The starting design is a 126-residue nanobody directed at a bacterial NADH:ubiquinone oxidoreductase 30 kDa subunit domain-containing protein. All structures and binding outcomes here are computed, not measured.

Target sequence: MIKIEVSLENVRDKIKEFYKEKEWHFLTLNGVALEDNKVEIQWIFSKYEAMDEVVVFYAKIKYSEIVPSIVDIIPSAIISQREIVDMFGVEVEGSEKGLYLDEDSELRPLSCTVN

Starting nanobody: QVQLVESGGGLVQAGGSLRLSCAVSGRIDGIKNLGWFRQAPGKEREFVAGIPVKDGHEYVADSAKGRFTISRDNAKNSVYLQMDSLKPEDTALYYCAAKVLVRSVYDGTIEIGYYWGQGTQVTVSS

Predicted structure:
């Protein structure tokens, strides 16, 4: 397992560059509670060709910080992003409403504004 | 506690086809992806193809690209490897594999488990 520390400001760029290899499967977004009212956010990837090769991008943040969405890069991340919001009370950009699933005329001025 | 049972191996002439099946049972909720690996005598186990359980892209190793296809049947909890244009070099014991992710409800820590079947023999004669 390889751990790579990132920031909320650079994680999207790091993942975008990394994920283009197409041999990686995004497993989940995860959160681990830390002391001092912080949480470690983890983006977890696994290599198909090597069963034991795992890369984790991680950032230690305060619960008040907003985690950027990666759904435009990896559509399947929307499930994990919703789960981490529910489980830890962190905020993910656009996560509180199905902005990614329901964007038409039904969309209130931004269901995601609740974020 | 995932169980994987392969079938469909056998003896086939070069240029022929086989379809391998892997039946998946047990605690399947945490499975993130499934795959096929193979091991020829005296060689290391090598990846053949992988497929995600939900979203993502299947991936086929370069040595099998264009000849082998991986697929799933969600209703039967099964994964398949269709092998076409078989060559003697494809002779190996073929293993089904699962990658399982388990999250602790207490602190959120992640554990990743790897499960393997017993294998099914594929022998390609000239």
């Amino acid at each position: 397992m390889i751990k790579i520390e990132v920031s909320l400001e650079n994680v999207r760029d790091k993942i975008k560059e990394f994920y283009k290899e197409k041999e990686w499967h995004f497993l989940t977004l995860n959160g681990v509670a830390l002391e001092d009212n912080k949480v470690e956010i983890q983006w977890i990837f696994s290599k198909y060709e090597a069963m034991d090769e795992v890369v984790v991008f991680y950032a230690k943040i305060k619960y008040s910080e907003i985690v950027p969405s990666i759904v435009d890069i990896i559509p399947s991340a929307i499930i994990s992003q919703r789960e981490i919001v529910d489980m830890f009370g962190v905020e993910v950009e656009g996560s509180e409403k199905g902005l990614y699933l329901d964007e038409d005329s039904e969309l209130r001025p931004l269901s995601c504004t609740v974020n | 506690q995932v169980q994987l049972v392969e079938s469909g191996g056998g003896l086939v002439q070069a240029g022929g086809s086989l379809r391998l099946s892997c039946a998946v049972s047990g605690r399947i909720d945490g499975i993130k992806n499934l795959g096929w690996f193979r091991q020829a005598p005296g060689k290391e186990r090598e990846f053949v193809a992988g497929i995600p359980v939900k979203d993502g892209h299947e991936y086929v190793a370069d040595s099998a690209k264009g000849r082998f296809t991986i697929s799933r049947d969600n209703a039967k909890n099964s994964v398949y490897l269709q092998m076409d244009s078989l060559k003697p070099e494809d002779t190996a014991l073929y293993y089904c594999a699962a990658k399982v992710l388990v999250r602790s409800v207490y602190d959120g820590t992640i554990e990743i488990g790897y499960y393997w079947g017993q294998g099914t023999q594929v022998t390609v004669s000239s």

Numbering runs sequentially along each chain, without an antibody scheme. The nanobody lays CDR3 across the target's strands around L27, N30 and I44, while CDR1 and CDR2 sit near target H25 and Y48. Its framework residues F37 and W116 join A97, K99 and Y114 of CDR3 in surrounding M51, which lies on a target loop. Each design below adds substitutions to the running best and is compared with it.

## Design 1: I51L and A97I

The predicted effect of I51L with A97I on binding is strongly detrimental. In CDR2, I51 only grazes target Y48, and leucine makes no lasting contact. In CDR3, isoleucine at 97 meets target M51 just as alanine does, so the added bulk finds no new partner. The binder's K32 also loses its hydrogen bond to the target L27 backbone.

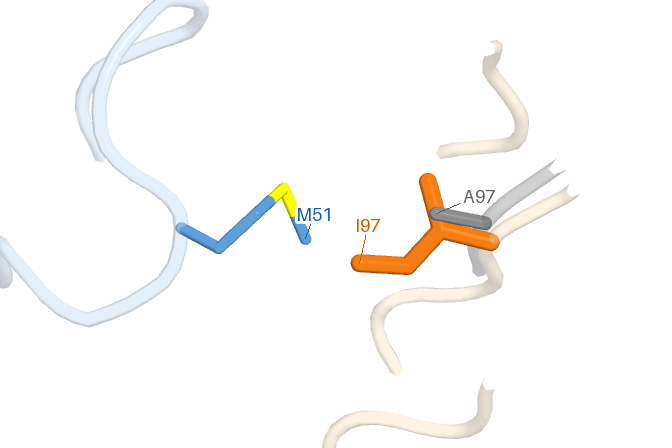
A97I beside target M51, with the old side chain gray, the new one orange and target residues blue. In every panel, a dashed line is a polar contact in that particular model; the description keeps to bonds found in a majority of the models.

## Design 2: G108S and I112F

G108S with I112F is classified as sharply affinity-reducing in the prediction. Both sit in CDR3. Phenylalanine keeps target V54 and adds M1 and L27, but the backbone at 108 trades its hydrogen bond to target N30 for one to K3. That switch suggests the larger residues displace the loop.

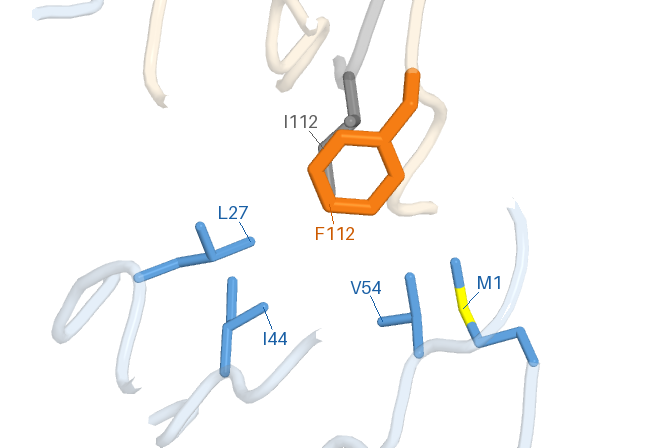
I112F with target M1, L27, I44 and V54.

## Design 3: N33Y, T109S and Y114F

For the modelled complex, N33Y with T109S and Y114F is an affinity-enhancing change. In CDR1, tyrosine exchanges asparagine's hydrogen bond to target H25 for one to the Y48 backbone. In CDR3, S109 settles against target V32, which threonine only brushes. F114 gives up the hydroxyl's bond to the target M51 backbone but adds V54, a suitable neighbor for a nonpolar ring. The credit is shared, and all three carry forward.

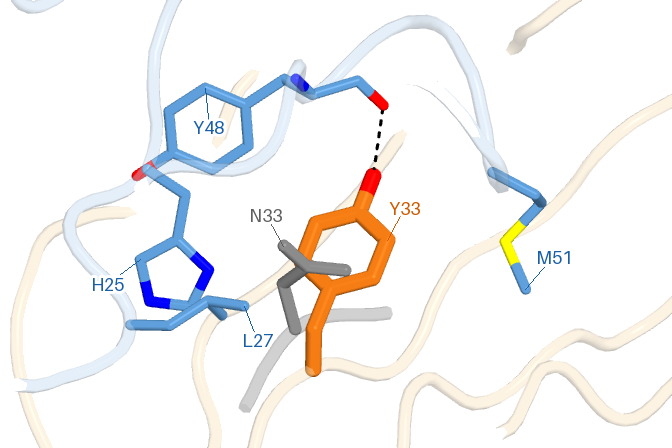
N33Y with target H25, L27, Y48 and M51.

## Design 4: A98V and K99H

With A98V and K99H in CDR3, predicted binding goes down steeply. Valine loses alanine's faint contact with target M51. Histidine keeps the hydrogen bond to target S46 and reaches L27, but swaps lysine's bonds to the K47 and A50 backbones for one to M51. Binder Y33 also loses its bond to target Y48, so the disturbance seems to spread.

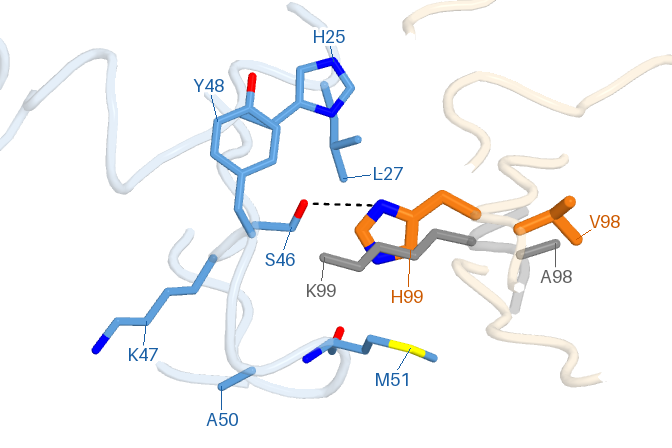
K99H and A98V near target L27, S46, K47, A50 and M51.

## Design 5: D107E and F114W

The computed effect of D107E with F114W is very unfavorable. In CDR3, D107 pairs backbone to backbone with target A33, whereas glutamate merely skims V32. Tryptophan donates a hydrogen bond to the target M51 backbone but loses D52 and V54, perhaps because the larger ring cannot lie where phenylalanine does.

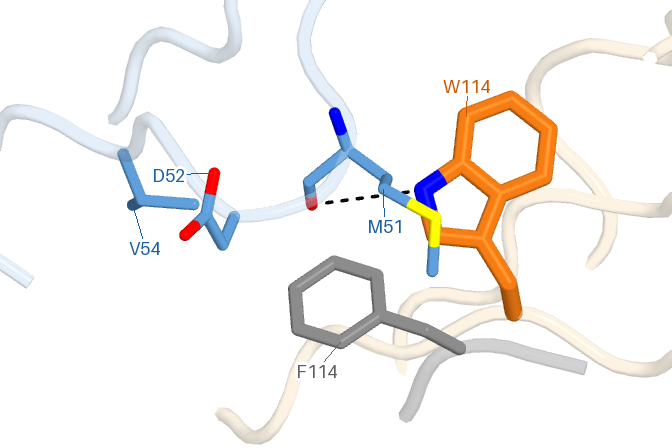
F114W with target M51, D52 and V54.

## Design 6: P52R and D55Y

The prediction classes P52R with D55Y as affinity-reducing. These CDR2 positions both gain contacts: arginine keeps target H25 and Y48 and hydrogen-bonds to S76, while tyrosine extends from S76 to I79. However, binder K99 loses its bonds to the target K47 and A50 backbones. Removing proline may also loosen the loop.

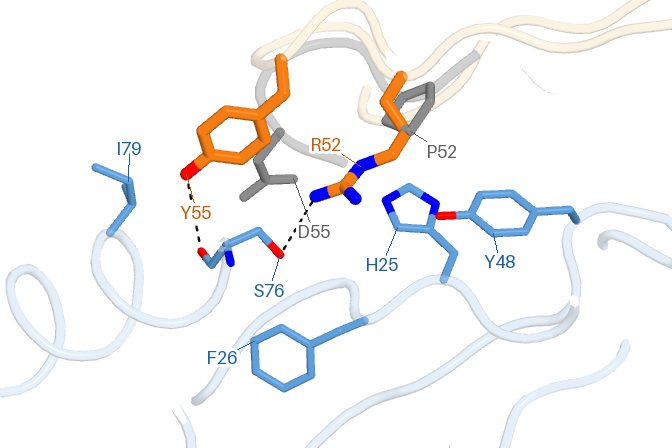
D55Y and P52R with target H25, Y48, S76 and I79.

## Design 7: P52T and F114W

In the model, the P52T and F114W variant binds far more weakly. Threonine retains proline's contacts with target H25 and Y48, though nearby binder D55 slips off target S76. Tryptophan again holds target M51 while losing D52 and V54. Seeing that loss with a different accompanying substitution strengthens the suspicion that tryptophan is too large here.

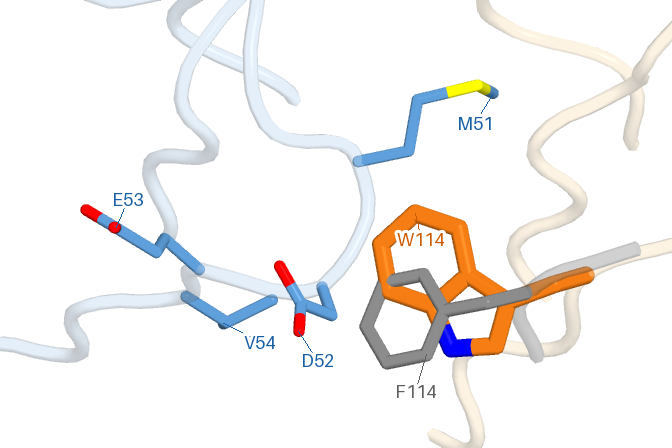
F114W with target M51, D52, E53 and V54.

## Design 8: P52F and G108S

Expected binding falls a long way with P52F and G108S. Phenylalanine reaches the same target H25 and Y48 as proline. Serine keeps the backbone bond to target N30 and adds F88, but binder D107 loses its pairing with target A33. Every replacement of P52 preserves its contacts yet belongs to a weaker design, hinting that proline helps shape CDR2.

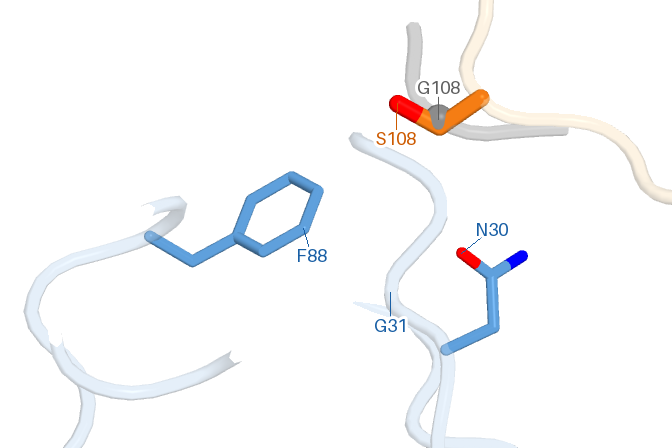
G108S with target N30, G31 and F88.

## Design 9: G108Y and F114L

G108Y with F114L has a detrimental effect on predicted binding. Tyrosine rests against target F88 and keeps the backbone bond to N30, though binder D107 again parts from target A33. Leucine at 114 holds target M51 and D52 but misses V54. Of the side chains tried at 114, only phenylalanine reaches all three.

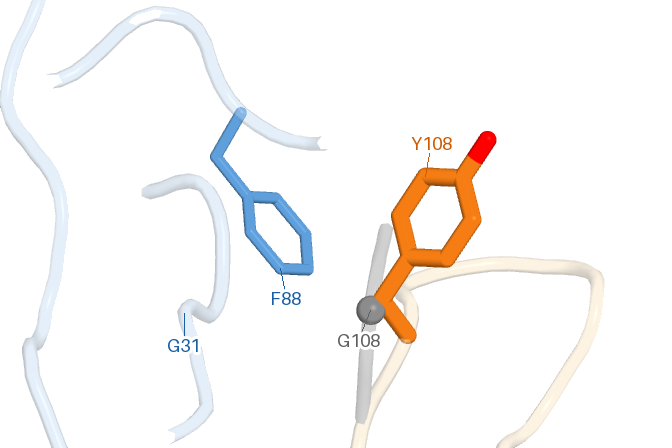
G108Y with target G31 and F88.

## Design 10: K32A and Y59I

K32A with Y59I is computed to be affinity-enhancing, and both carry forward. In CDR1, alanine largely gives up lysine's contact with target L27. In CDR2, isoleucine stays against target Y48 and E49 but loses K22 and the hydrogen bond to E49. Binder F37 and H57 pick up target A50 and Y48, respectively. The smaller side chains may allow closer seating, but the contacts do not clearly explain the gain.

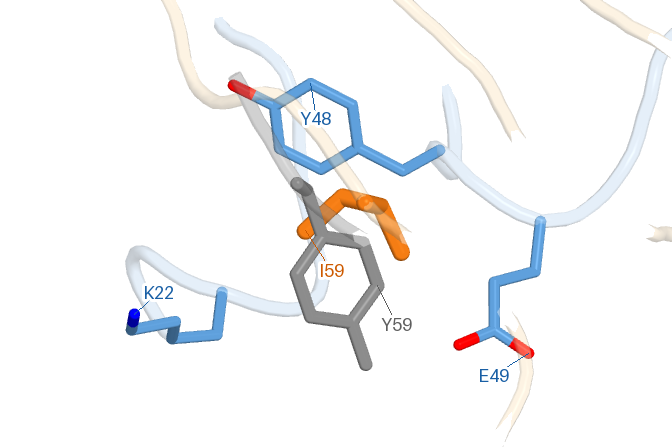
Y59I with target K22, Y48 and E49.

## Design 11: K99L and G108K

For the predicted complex, K99L with G108K raises affinity, and the pair joins the running best. The pose shifts. Leucine abandons lysine's hydrogen bonds to target S46, K47 and A50 and sits between L27 and M51, plausibly sparing the cost of burying a charge among nonpolar groups. K108 trades glycine's bond to target N30 for one to the M87 backbone and lies along F88. Either substitution, or both, could be responsible.

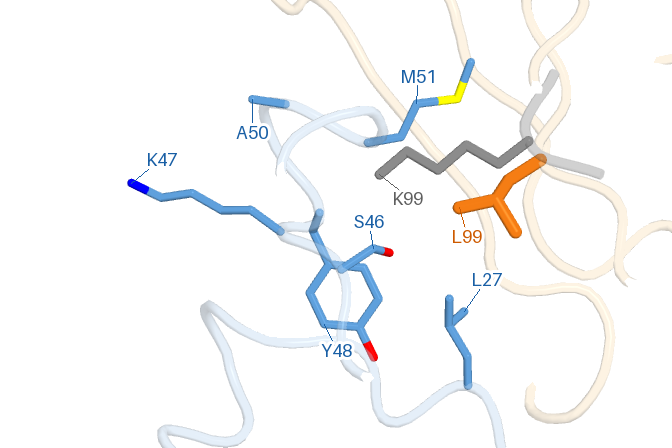
K99L with target L27, S46, K47, A50 and M51.

## Design 12: L99Q and I110T

With L99Q and I110T, modelled binding drops heavily. Glutamine keeps target L27 and M51 and adds hydrogen bonds to S46 and the M51 backbone. Threonine, also in CDR3, bonds to target N30 but loses isoleucine's nonpolar contact with T28 and N30. The pose moves, and binder F114 leaves target V54. The new polar bonds apparently cannot compensate for the lost packing.

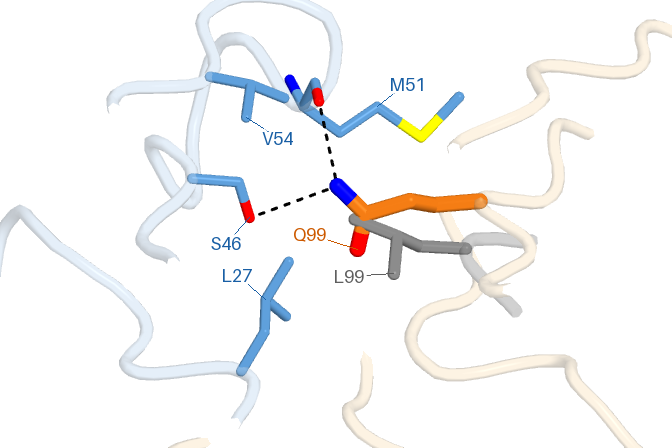
L99Q with target L27, S46, M51 and V54.

## Design 13: L99Y and I110L

The expected effect of L99Y with I110L is severely detrimental. Tyrosine touches target L27 and S46 but loses M51. Leucine at 110 still touches target N30, but loses T28 and the backbone hydrogen bond. In the altered pose, binder R103 gives up its salt bridge to target E83. Shape seems to matter at these positions as well as hydrophobicity.

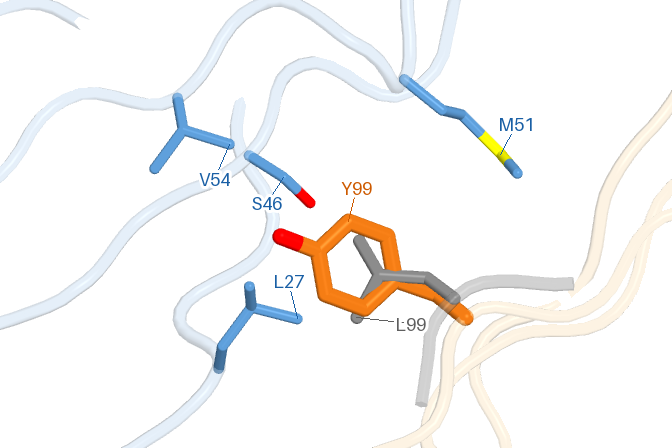
L99Y with target L27, S46, M51 and V54.

## Design 14: R103Y, S109T and I110T

R103Y with S109T and I110T falls in the strongly affinity-reducing class, as predicted. Tyrosine cannot replace arginine's salt bridge to target E83, and it also leaves M87. T109 loses serine's light contacts, and T110 only skims target N30. CDR3 thus gives up much of its hold, and the changed pose brings binder K65 near the like-charged target K22.

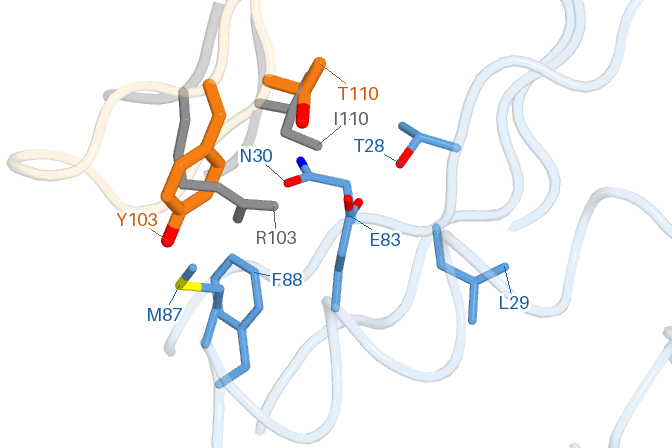
I110T and R103Y with target T28, N30, E83 and M87.

## Design 15: I59Y and L101H

In the modelled complex, I59Y with L101H is a large affinity-reducing change. The restored tyrosine keeps target Y48 and regains K22. In CDR3, leucine lies against target L27 and T28, which the more polar histidine hardly reaches. That lost nonpolar contact is a likely cost, though the reversal at 59 may contribute.

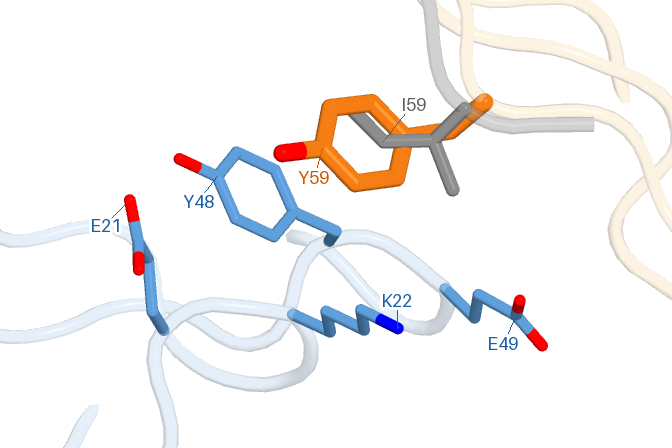
I59Y with target E21, K22, Y48 and E49.

## Design 16: Y33F and K108R

Predicted binding goes down with Y33F and K108R. Phenylalanine keeps target H25, Y48 and M51 but lacks the hydroxyl that bonds to the Y48 backbone. Arginine lies against target M87 and F88, with a backbone bond to N30 replacing lysine's bond to M87. Binder R103 also loses target E83, so even these conservative substitutions remove specific polar links.

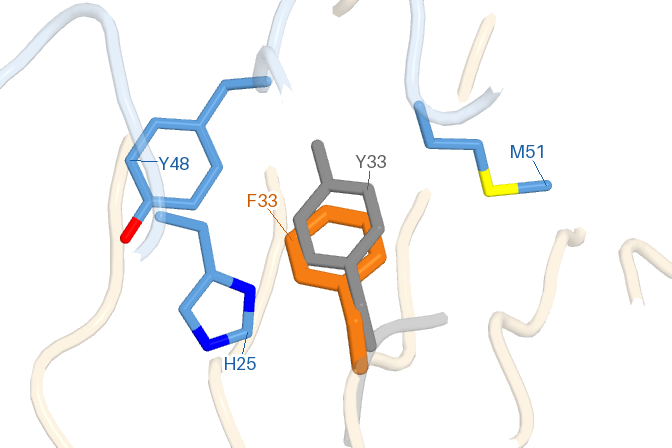
Y33F with target H25, Y48 and M51.

## Design 17: Y33F and L99R

The computed effect of Y33F with L99R is highly unfavorable. F33 again lacks the bond to target Y48. Arginine keeps target L27 and M51 and bonds to S46 and the K47 and M51 backbones, but probably pays for burying its charge. The binder repositions, breaking the links from R103 and K108 to target E83 and M87.

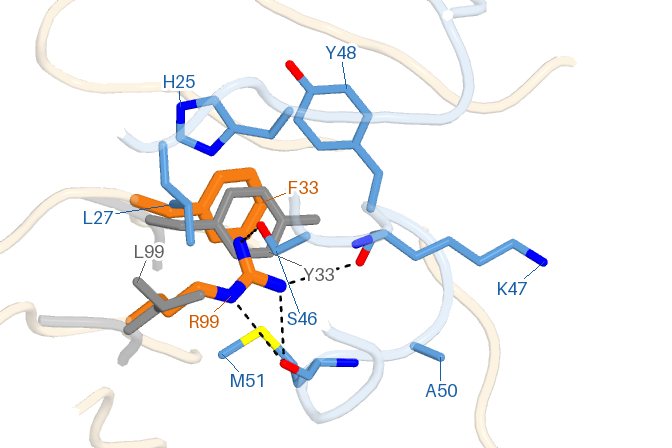
L99R and Y33F with target H25, L27, S46, K47, Y48 and M51.

## Design 18: Y33L, S109A and I112M

Y33L with S109A and I112M is predicted to be strongly affinity-reducing. Leucine keeps tyrosine's neighbors but cannot hydrogen-bond to target Y48. Alanine retains only a glancing contact with target N30, and methionine moves from target I44 to V54. The pose changes, and the polar links to target E83 and M87 break again.

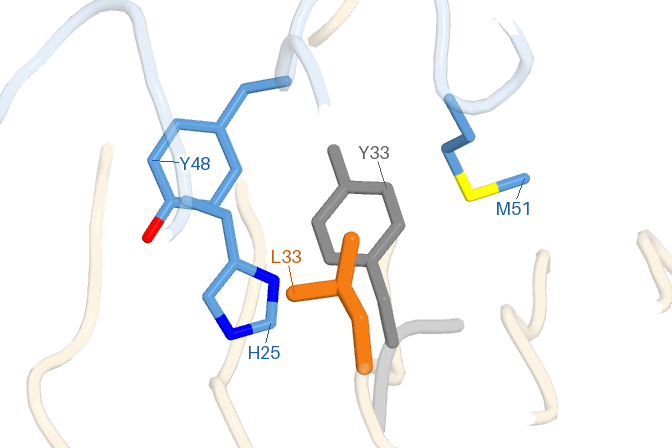
Y33L with target H25, Y48 and M51.

## What the predictions favor

The overall best is design 11, carrying K32A, N33Y, Y59I, K99L, G108K, T109S and Y114F. It is predicted to bind far better than the start, with a confidently modelled interface.

Final nanobody: QVQLVESGGGLVQAGGSLRLSCAVSGRIDGIAYLGWFRQAPGKEREFVAGIPVKDGHEIVADSAKGRFTISRDNAKNSVYLQMDSLKPEDTALYYCAALVLVRSVYDKSIEIGFYWGQGTQVTVSS

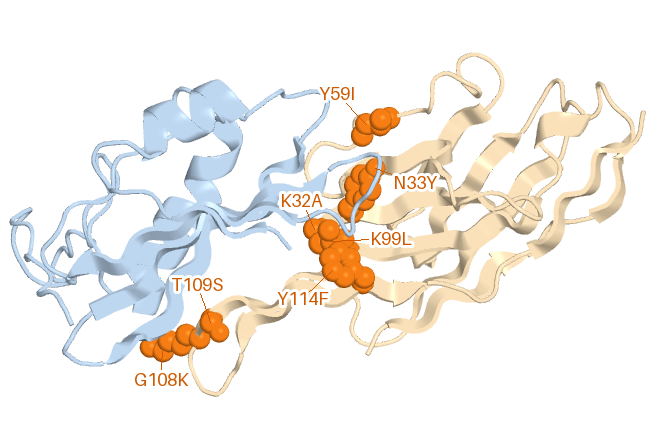
The whole final complex, with the target pale blue, the binder pale orange and side chains that differ from the start as orange spheres.

The predictions favor a nonpolar enclosure for target M51, built from binder Y33, F37, A97, L99, F114 and W116. Leucine at 99 also reaches target L27, and phenylalanine at 114 reaches V54. Along the target's strands, they favor aliphatic side chains: binder L101 against L27 and T28, I110 against T28 and N30, and I112 against I44. Binder P52 and I59 cover target Y48.

The favored polar links are specific: Y33 to the target Y48 backbone, the I110 backbone to target N30, R103 to target E83, and K108 to the target M87 backbone.

The predictions argue against polar or bulky replacements for L99, tryptophan at 114, replacing P52, L101 or I110, and removing the Y33 hydroxyl or the R103 charge. Because substitutions always come in groups, these individual preferences are inferences. Above all, avoid adding a local hydrogen bond or contact at the expense of the way CDR3 sits on the target.